The starting design is a 66-residue helical minibinder set against a DUF4143 domain-containing protein from Clostridia.

Target sequence: MNATQAEMKVLIAAISALRTPAIPGEYDIHQQIALALQQAQVDFTHEYRLGPRRRIDFRAGRIGIEVKKGRPVTSQLLTQLRKYLESEDLDGMIVVTQRAVNLPATIYGKPVYLLSLNRLWGVALP

Starting binder: HPFSEYGSAAERMRLMLRFARKYPDEFERWFERMAAANAGRGADDAEIVLQLINDPEFWELIDRHQ

Predicted structure:
């Protein structure tokens, strides 16, 4: 794998390592992702402007991160991801969802990774 | 005692990210070794990396590259 793909896998793990409360209170997913990136000392921009009317939730290095709540319609999501990955500012994307969706492994030859948050709640410690 | 909050988990992520950026081929070898150990479990890439971050042999490798 190249450096972009390796970095993406670790960023996914950094985001996945955050524990989401079983009853979400004052946190939102955007704030939790920002905290995870800050704790990993990753340079990032929240609400990065890719161009006119194109803003992605996060850019960490050259990797875009987009949060989708609820049940995104796959075709609409793919249209949005294509618009984001047309940008020369991104070499790949992480899509953070609560529910799994089917995404292609690449768009314009740029890697796309789905991260589902439903799997990573709560660990009882002894 | 639960894990320390002074950045033990955060420090591991920071070191792993630096390692993956600097040594992507070595990271790939360890990632694929862990993925093979999880074959048939339906583990995704995030689960593989999270298991790798908790692997003592991998952390000995990370320490040697510091």
């Amino acid at each position: 794998m190249n450096a972009t793909q390796a970095e993406m896998k670790v960023l996914i793990a950094a985001i996945s390592a955050l524990r989401t409360p079983a009853i979400p209170g004052e946190y939102d997913i955007h704030q939790q992702i920002a905290l995870a990136l800050q704790q990993a000392q990753v340079d990032f921009t929240h609400e990065y402007r890719l161009g006119p009317r194109r803003r992605i939730d996060f850019r960490a290095g050259r990797i875009g991160i987009e949060v989708k709540k609820g049940r995104p319609v796959t075709s609409q999501l793919l249209t949005q991801l294509r618009k984001y990955l047309e940008s020369e500012d991104l070499d790949g994307m992480i899509v953070v969802t609560q529910r799994a969706v089917n995404l292609p492994a690449t768009i314009y030859g740029k890697p796309v990774y789905l991260l589902s948050l439903n799997r990573l709640w709560g660990v009882a410690l002894p | 005692h639960p894990f320390s909050e002074y950045g033990s988990a955060a420090e591991r992520m920071r070191l792993m990210l630096r390692f993956a950026r600097k040594y992507p081929d070595e990271f790939e070898r360890w990632f694929e070794r862990m993925a093979a150990a999880n074959a048939g479990r339906g583990a995704d890439d995030a689960e593989i990396v999270l298991q790798l971050i908790n692997d003592p042999e991998f952390w000995e490798l990370i320490d040697r590259h510091q």

The binder lies across the target's first helix. Its M13, L17, F27, V49 and L50 cover a largely nonpolar strip that includes target A6, V10 and A13, while its R21, D44 and D45 form salt bridges with target E7, R119 and K9, respectively. Every structure and outcome here is a computed prediction, and no binding has been measured.

Each design makes swaps in the baseline, the best binder so far. Swapped residues always belong to the binder.

## Design 1: position 10

A10, in the binder's first helix, rests against target Q39. Does A10→G compromise predicted recognition of the target?

No, predicted recognition improves greatly, and G10 joins the baseline. Glycine only grazes target Q39, A40 and Q41. Removing the methyl group may let the helix settle more comfortably, though the contacts alone do not explain so large a gain.

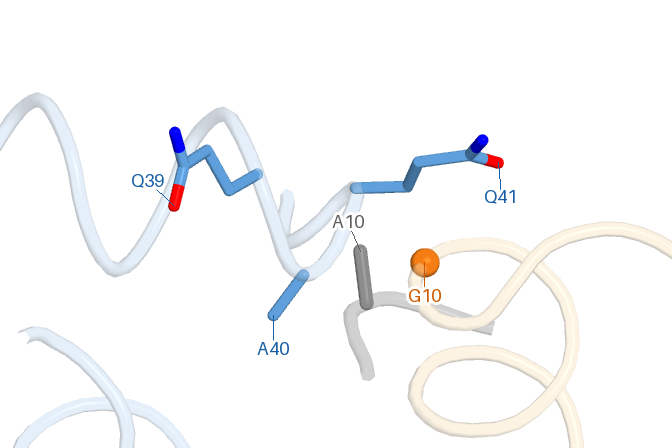
A10→G beside target Q39, A40 and Q41, with the old side chain in gray, the new in orange and the target's residues in blue. In every panel, a dashed line is a polar contact in that particular model; the description keeps to bonds found in a majority of the models.

## Design 2: positions 13, 17, 44, 50

M13 touches target V10, A14 and A40, and L17 touches target E7, V10 and L11. D44 pairs with target R119, and L50 meets target A13. Are M13→I, L17→F, D44→Y and L50→V likely to hurt the interaction?

Yes, they are predicted to hurt it badly, so the baseline stands. F17 keeps leucine's partners, but I13 retains only target A40, and Y44 and V50 make no lasting contact. Shorter reach at 13 and 50 may contribute.

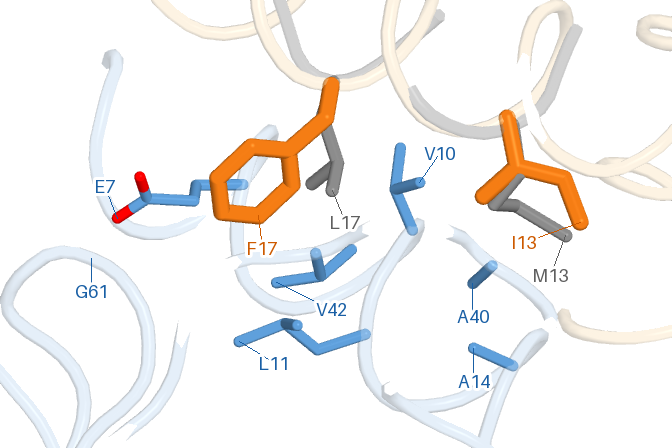
L17→F and M13→I among target E7, V10, L11, A14 and A40.

## Design 3: positions 17, 21, 27, 31

L17 lies on target E7, V10 and L11, and R21 pairs with that E7. F27 covers target M1, A6, K9 and V10, and F31 also meets K9. Are L17→M, R21→H, F27→Y and F31→A expected to enhance or reduce affinity?

They are expected to reduce it sharply and are dropped. The binder cannot be placed reliably, plausibly because a charge pair and nonpolar packing are disturbed together.

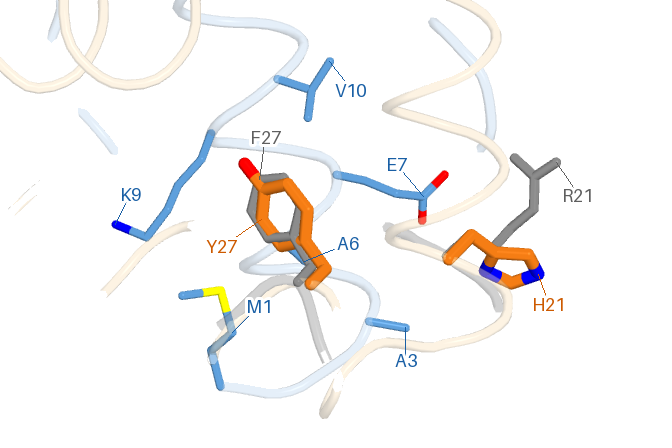
F27→Y and R21→H, laid onto the baseline's pose, near target M1, A6, E7, K9 and V10.

## Design 4: positions 20, 21, 49, 50

A20 touches target A6, and R21 pairs with target E7. V49 covers target K9, V10 and A13, sharing the last with L50. Do A20→S, R21→N, V49→I and L50→Y compromise recognition?

Yes, modelled recognition suffers, and none is kept. S20 still meets target A6, and Y50 hydrogen-bonds to the target's A13 backbone. However, N21 loses the salt bridge and I49 loses target V10. Binder F27, D44 and A46 also lose contacts, suggesting a shifted fit that the new hydrogen bond cannot offset.

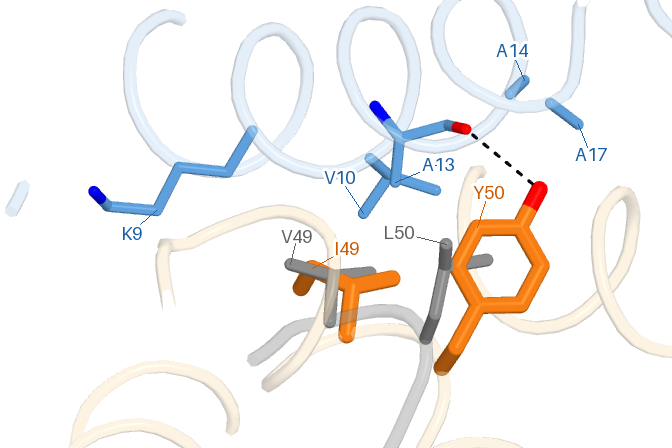
V49→I and L50→Y beside target K9, V10 and A13.

## Design 5: positions 21, 45, 50

R21 and D45 pair with target E7 and K9, while L50 touches target A13. Are R21→H, D45→R and L50→F likely to hurt the interaction?

Yes, the predicted harm is large, and the baseline stays. No dependable binding arrangement emerges. Histidine is short and mostly neutral, and R45 would face the target's positive K9, so both salt bridges are probably forfeited.

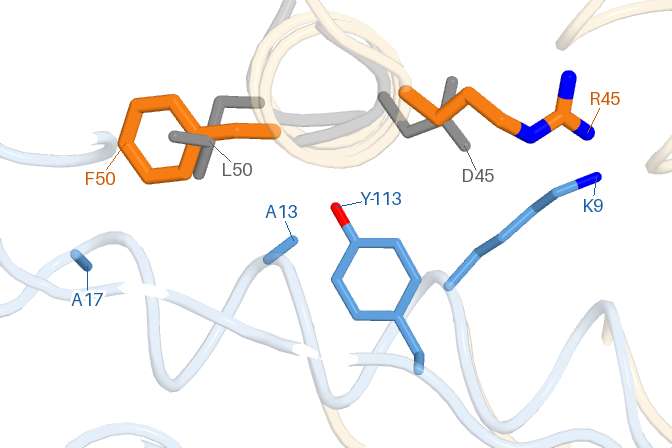
L50→F and D45→R with target K9, A13, A17 and Y113.

## Design 6: position 45

D45, in the binder's third helix, forms a salt bridge with target K9. Is D45→A expected to be affinity-enhancing or affinity-reducing?

It is expected to be reducing, so D45 stays. Alanine makes no sustained target contact. Because this swap comes alone, it is good evidence that the charge pair helps in the model.

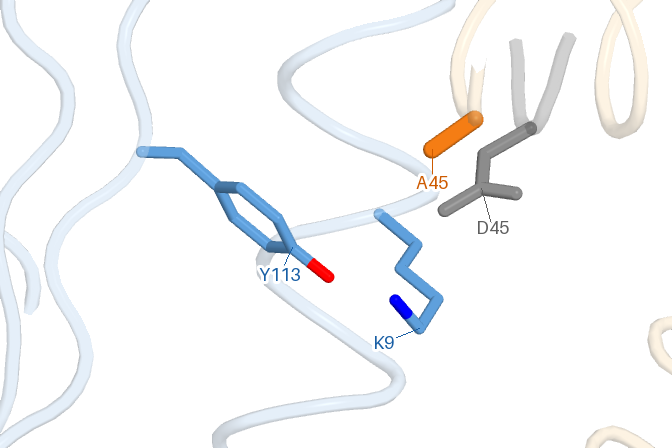
D45→A near target K9 and Y113.

## Design 7: positions 14, 17, 46

R14 leans on target Q41, L17 on target E7, V10 and L11, and A46 on target I12 and A13. Do R14→K, L17→K and A46→L compromise recognition?

Yes, predicted recognition is severely compromised, and the swaps are discarded. The binder's placement becomes uncertain. K17 would bring charge into a largely nonpolar patch, and L46 may crowd a space that suits alanine.

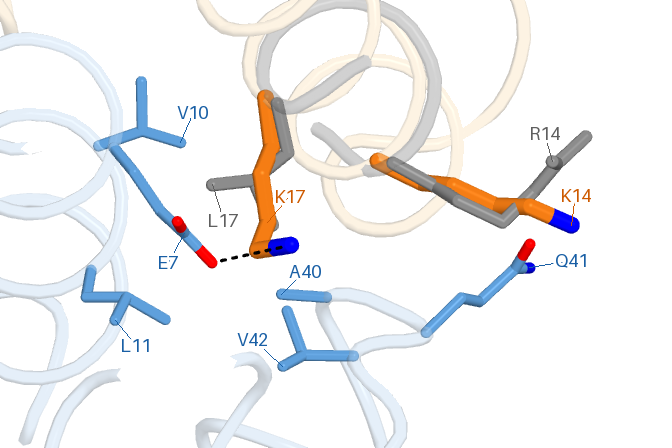
L17→K and R14→K with target E7, V10, L11 and Q41.

## Design 8: position 11

E11, in the binder's first helix, only brushes target Q41. Is E11→A likely to hurt the interaction?

No, the predicted interaction stays about the same, and the baseline is retained. Alanine brushes the same residue, suggesting that the glutamate adds little here.

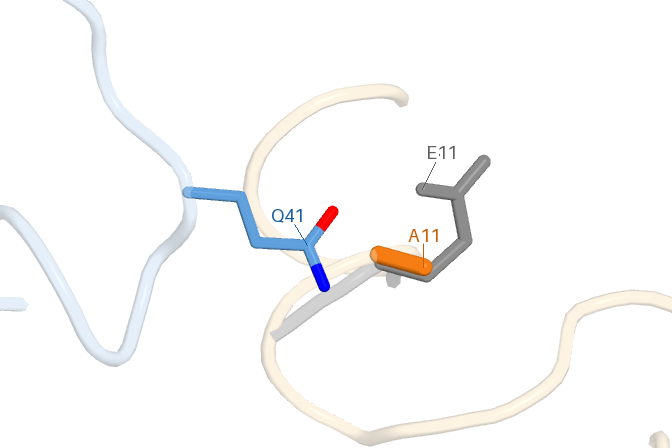
E11→A beside target Q41.

## Design 9: positions 10, 50, 59, 65

G10 skims target Q39, A40 and Q41, and L50 touches target A13. W59 and H65, in the binder's fourth helix, have no regular target partner. Are G10→P, L50→A, W59→F and H65→F expected to enhance or reduce affinity?

They are expected to reduce it and are not kept. P10 skims the same residues, and neither new phenylalanine engages. A50 loses target A13, while neighbouring V49 loses target V10. Thinner packing could be responsible, as could proline's constraint on the helix.

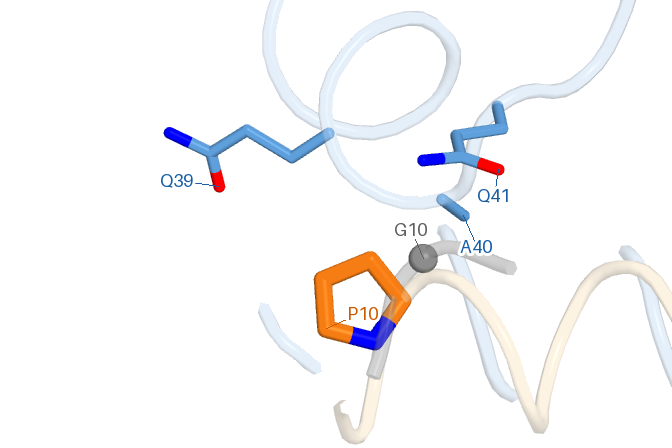
G10→P beside target Q39, A40 and Q41.

## Design 10: positions 27, 45, 46

F27 covers target M1, A6, K9 and V10. D45 pairs with that K9, and A46 meets target I12 and A13. Do F27→Y, D45→I and A46→V compromise recognition?

Yes, computed recognition falls steeply, leaving the baseline in place. The model finds no convincing fit. Removing D45's charge is already costly alone, and tyrosine's hydroxyl or valine's bulk may add to that cost.

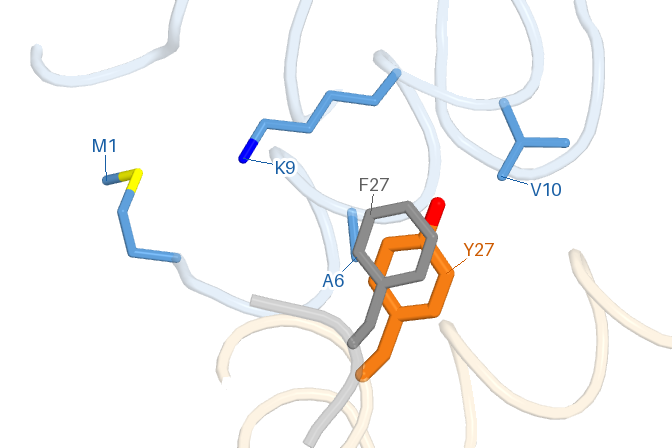
F27→Y with target M1, A6, K9 and V10.

## Design 11: positions 17, 27, 50

L17 contacts target E7, V10 and L11, F27 contacts target M1, A6, K9 and V10, and L50 contacts target A13. Are L17→I, F27→Y and L50→M likely to hurt the interaction?

Yes, they are predicted to hurt it greatly and are set aside. Although the swaps are conservative, no trustworthy placement results, so exact shape may matter. F27→Y recurs in poorly placed designs, but always alongside other swaps.

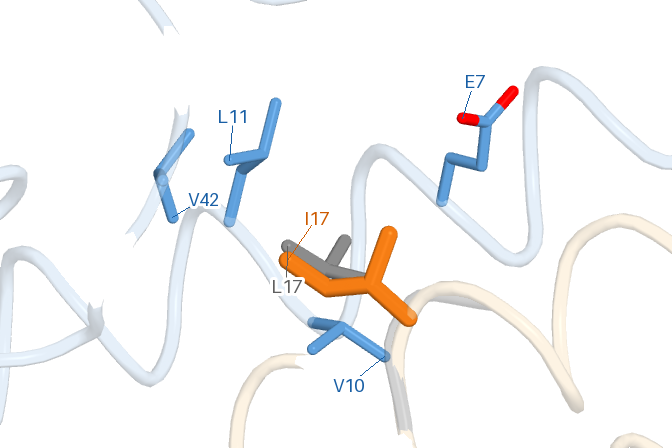
L17→I, overlaid on the baseline's pose, near target E7, V10, L11 and V42.

## Design 12: positions 20, 21, 28

A20 sits on target A6, R21 pairs with target E7, and E28 hydrogen-bonds to the backbone of target M1. Are A20→G, R21→K and E28→R expected to raise or lower affinity?

They are expected to lower it substantially, and the baseline holds. The binding arrangement is unresolved. Lysine preserves the charge at 21, but glycine removes packing and may loosen the helix, while arginine probably cannot replace glutamate as a hydrogen-bond acceptor.

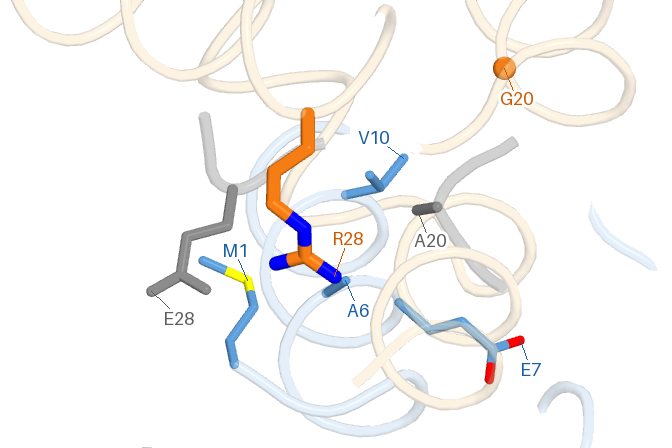
A20→G and E28→R, laid onto the baseline's pose, near target M1, A6, E7 and V10.

## Design 13: positions 11, 16, 50

E11 brushes target Q41, M16 rests on target V10, and L50 meets target A13. Do E11→A, M16→A and L50→H compromise recognition?

No, predicted recognition improves, and all three enter the baseline. H50 stays against target A13 and hydrogen-bonds to its backbone. Binder A16 only grazes target V10, but binder M13 now reaches target A13. E11→A is neutral alone, so the gain probably involves the hydrogen bond, the room freed at 16, or both.

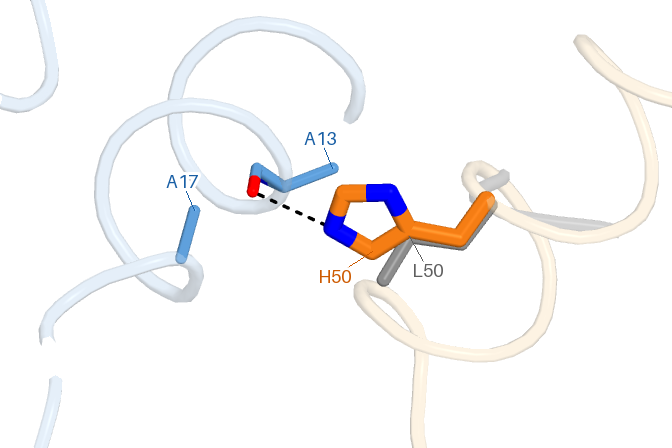
L50→H beside target A13 and A17.

## Design 14: position 11

The binder's A11 makes only glancing contact with target Q41. Is A11→S likely to hurt the interaction?

No, the modelled interaction is essentially unchanged, and A11 stays. Serine does hydrogen-bond to target Q41, but at the interface's edge such a bond may merely replace one with water.

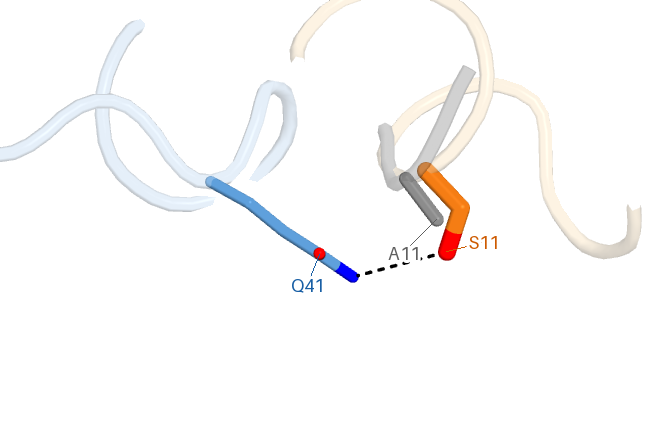
A11→S beside target Q41.

## Design 15: position 32

E32, in the binder's second helix, has no consistent target contact. Is E32→D expected to be affinity-enhancing or affinity-reducing?

It is expected to be neither, and the baseline is unchanged. Aspartate keeps the charge and likewise has no target partner, which probably explains the result.

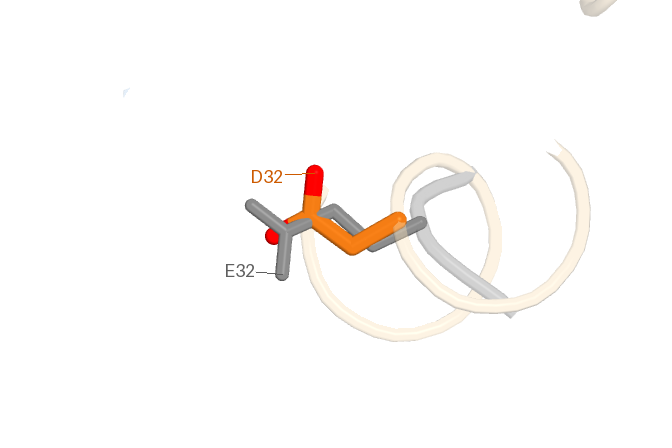
E32→D, with no target residue close enough to draw.

## Design 16: positions 7, 18, 32, 59

G7 lies in a binder loop, and R18, E32 and W59 in its first, second and fourth helices. None steadily touches the target. Do G7→P, R18→E, E32→D and W59→M compromise recognition?

No, predicted recognition improves, and this becomes the baseline. The new residues also stay off the interface, and binder L17 loses target L11, so contacts do not explain the gain. A stiffer loop or altered surface charge might help, but only E32→D has been tried alone, with no clear effect.

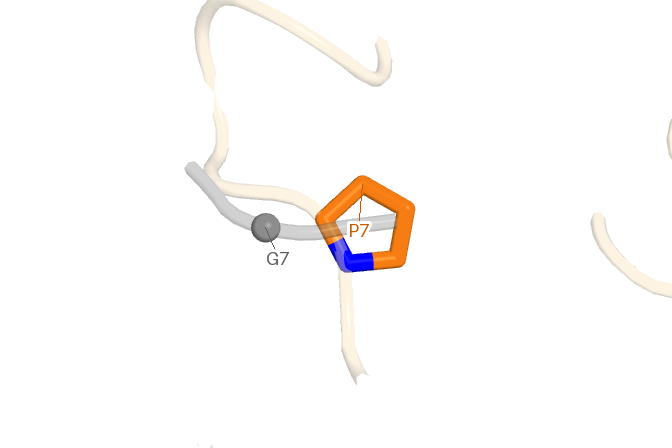
G7→P, with no target residue near enough to show.

## Design 17: positions 14, 31, 50

R14 and H50 hydrogen-bond to the target's backbone at Q41 and A13, and F31 lies against target K9. Are R14→H, F31→Q and H50→L likely to hurt the interaction?

Yes, they are predicted to hurt it badly and are dropped. H14 preserves its hydrogen bond, but L50 cannot make histidine's. Q31 only skims target M1 and K9, and binder F27 and V49 lose that K9 too. These losses appear to outweigh the renewed contacts of binder L17 and D44 with target L11 and R119.

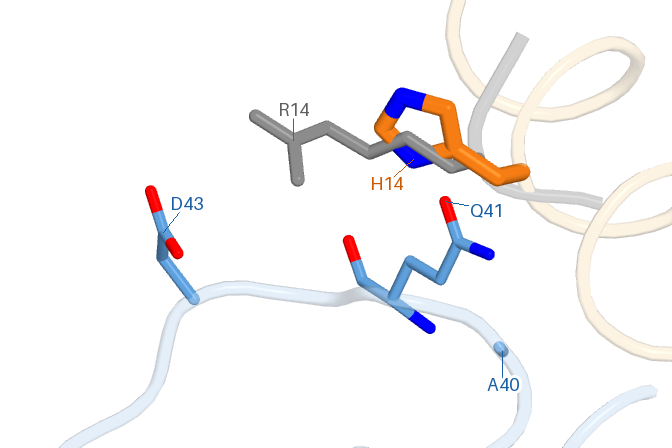
R14→H beside target A40, Q41 and D43.

## Design 18: position 56

P56, in the binder's fourth helix, makes no lasting target contact. Is P56→A expected to enhance or reduce affinity?

It is expected to do neither, so P56 remains. Alanine also stays clear of the target. Binder R21 gains some packing against target E7, without evident benefit.

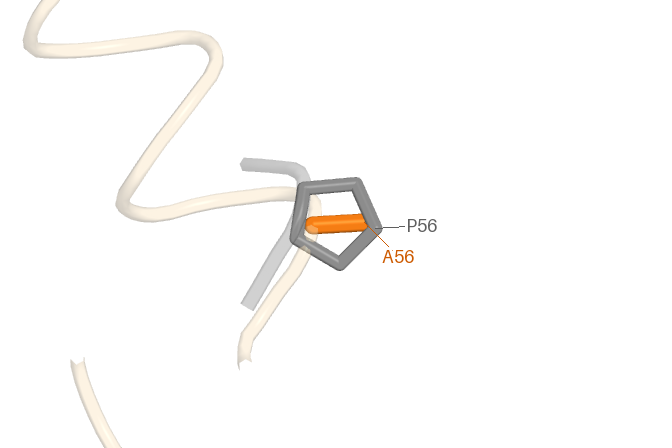
P56→A, with no target residue close enough to appear.

## Design 19: positions 13, 17, 28, 31

M13 spans target V10, A13, A14 and A40, and L17 meets target E7, V10 and V42. E28 hydrogen-bonds to the target's M1 backbone, and F31 touches target K9. Do M13→A, L17→A, E28→N and F31→V compromise recognition?

Yes, predicted recognition is heavily compromised, and the baseline stands. The binder has no reliable placement, probably because shortening all four side chains strips away much of its contact surface.

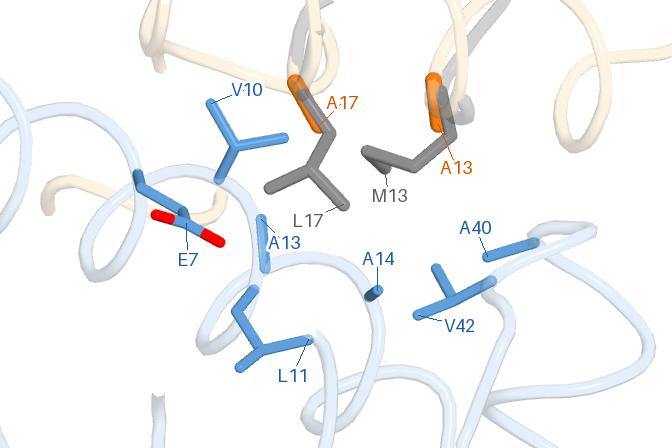
M13→A and L17→A, overlaid on the baseline's pose, near target E7, V10, A13, A14, A40 and V42.

## What the predictions favor

Design 16 is the best overall and is predicted to be far better than the start, with a confidently modelled interface. It carries G7→P, A10→G, E11→A, M16→A, R18→E, E32→D, L50→H and W59→M.

Final binder: HPFSEYPSAGARMRLALEFARKYPDEFERWFDRMAAANAGRGADDAEIVHQLINDPEFMELIDRHQ

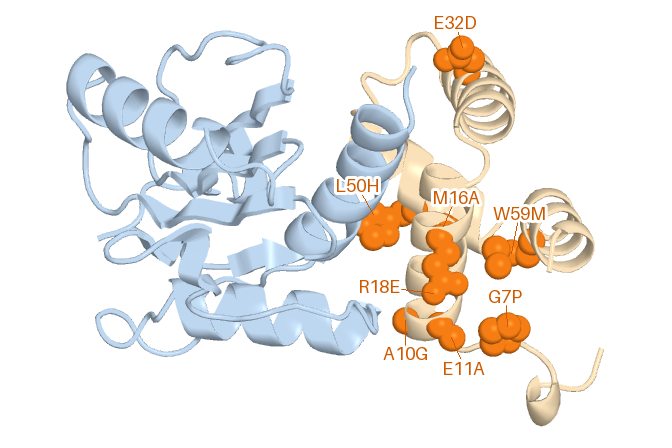
The final complex, with the target in pale blue, the binder in pale orange and side chains that differ from the start as orange spheres.

The predictions favor close nonpolar cover of the target's first helix. Binder M13, L17, F27 and V49 surround target V10, F31 lies along target K9, and small A20 and A46 fit against target A6 and A13. Designs that shrink, reshape or add polarity to this set fare worse, although none isolates a single position.

Around that core, the favored binder offers complementary charges, with D45 for target K9, supported by a single swap, and R21 for target E7. Binder E28, R14 and H50 hydrogen-bond to the target's backbone at M1, Q41 and A13. Glycine at binder position 10 gives the clearest individual gain, while positions 11, 32 and 56 tolerate the swaps tried.

Avoid removing or reversing those paired charges, putting charge into the nonpolar strip, or assuming that a similar side chain will fit the core. An added hydrogen bond does not by itself ensure better predicted binding, so preserve the packing and salt bridges around it.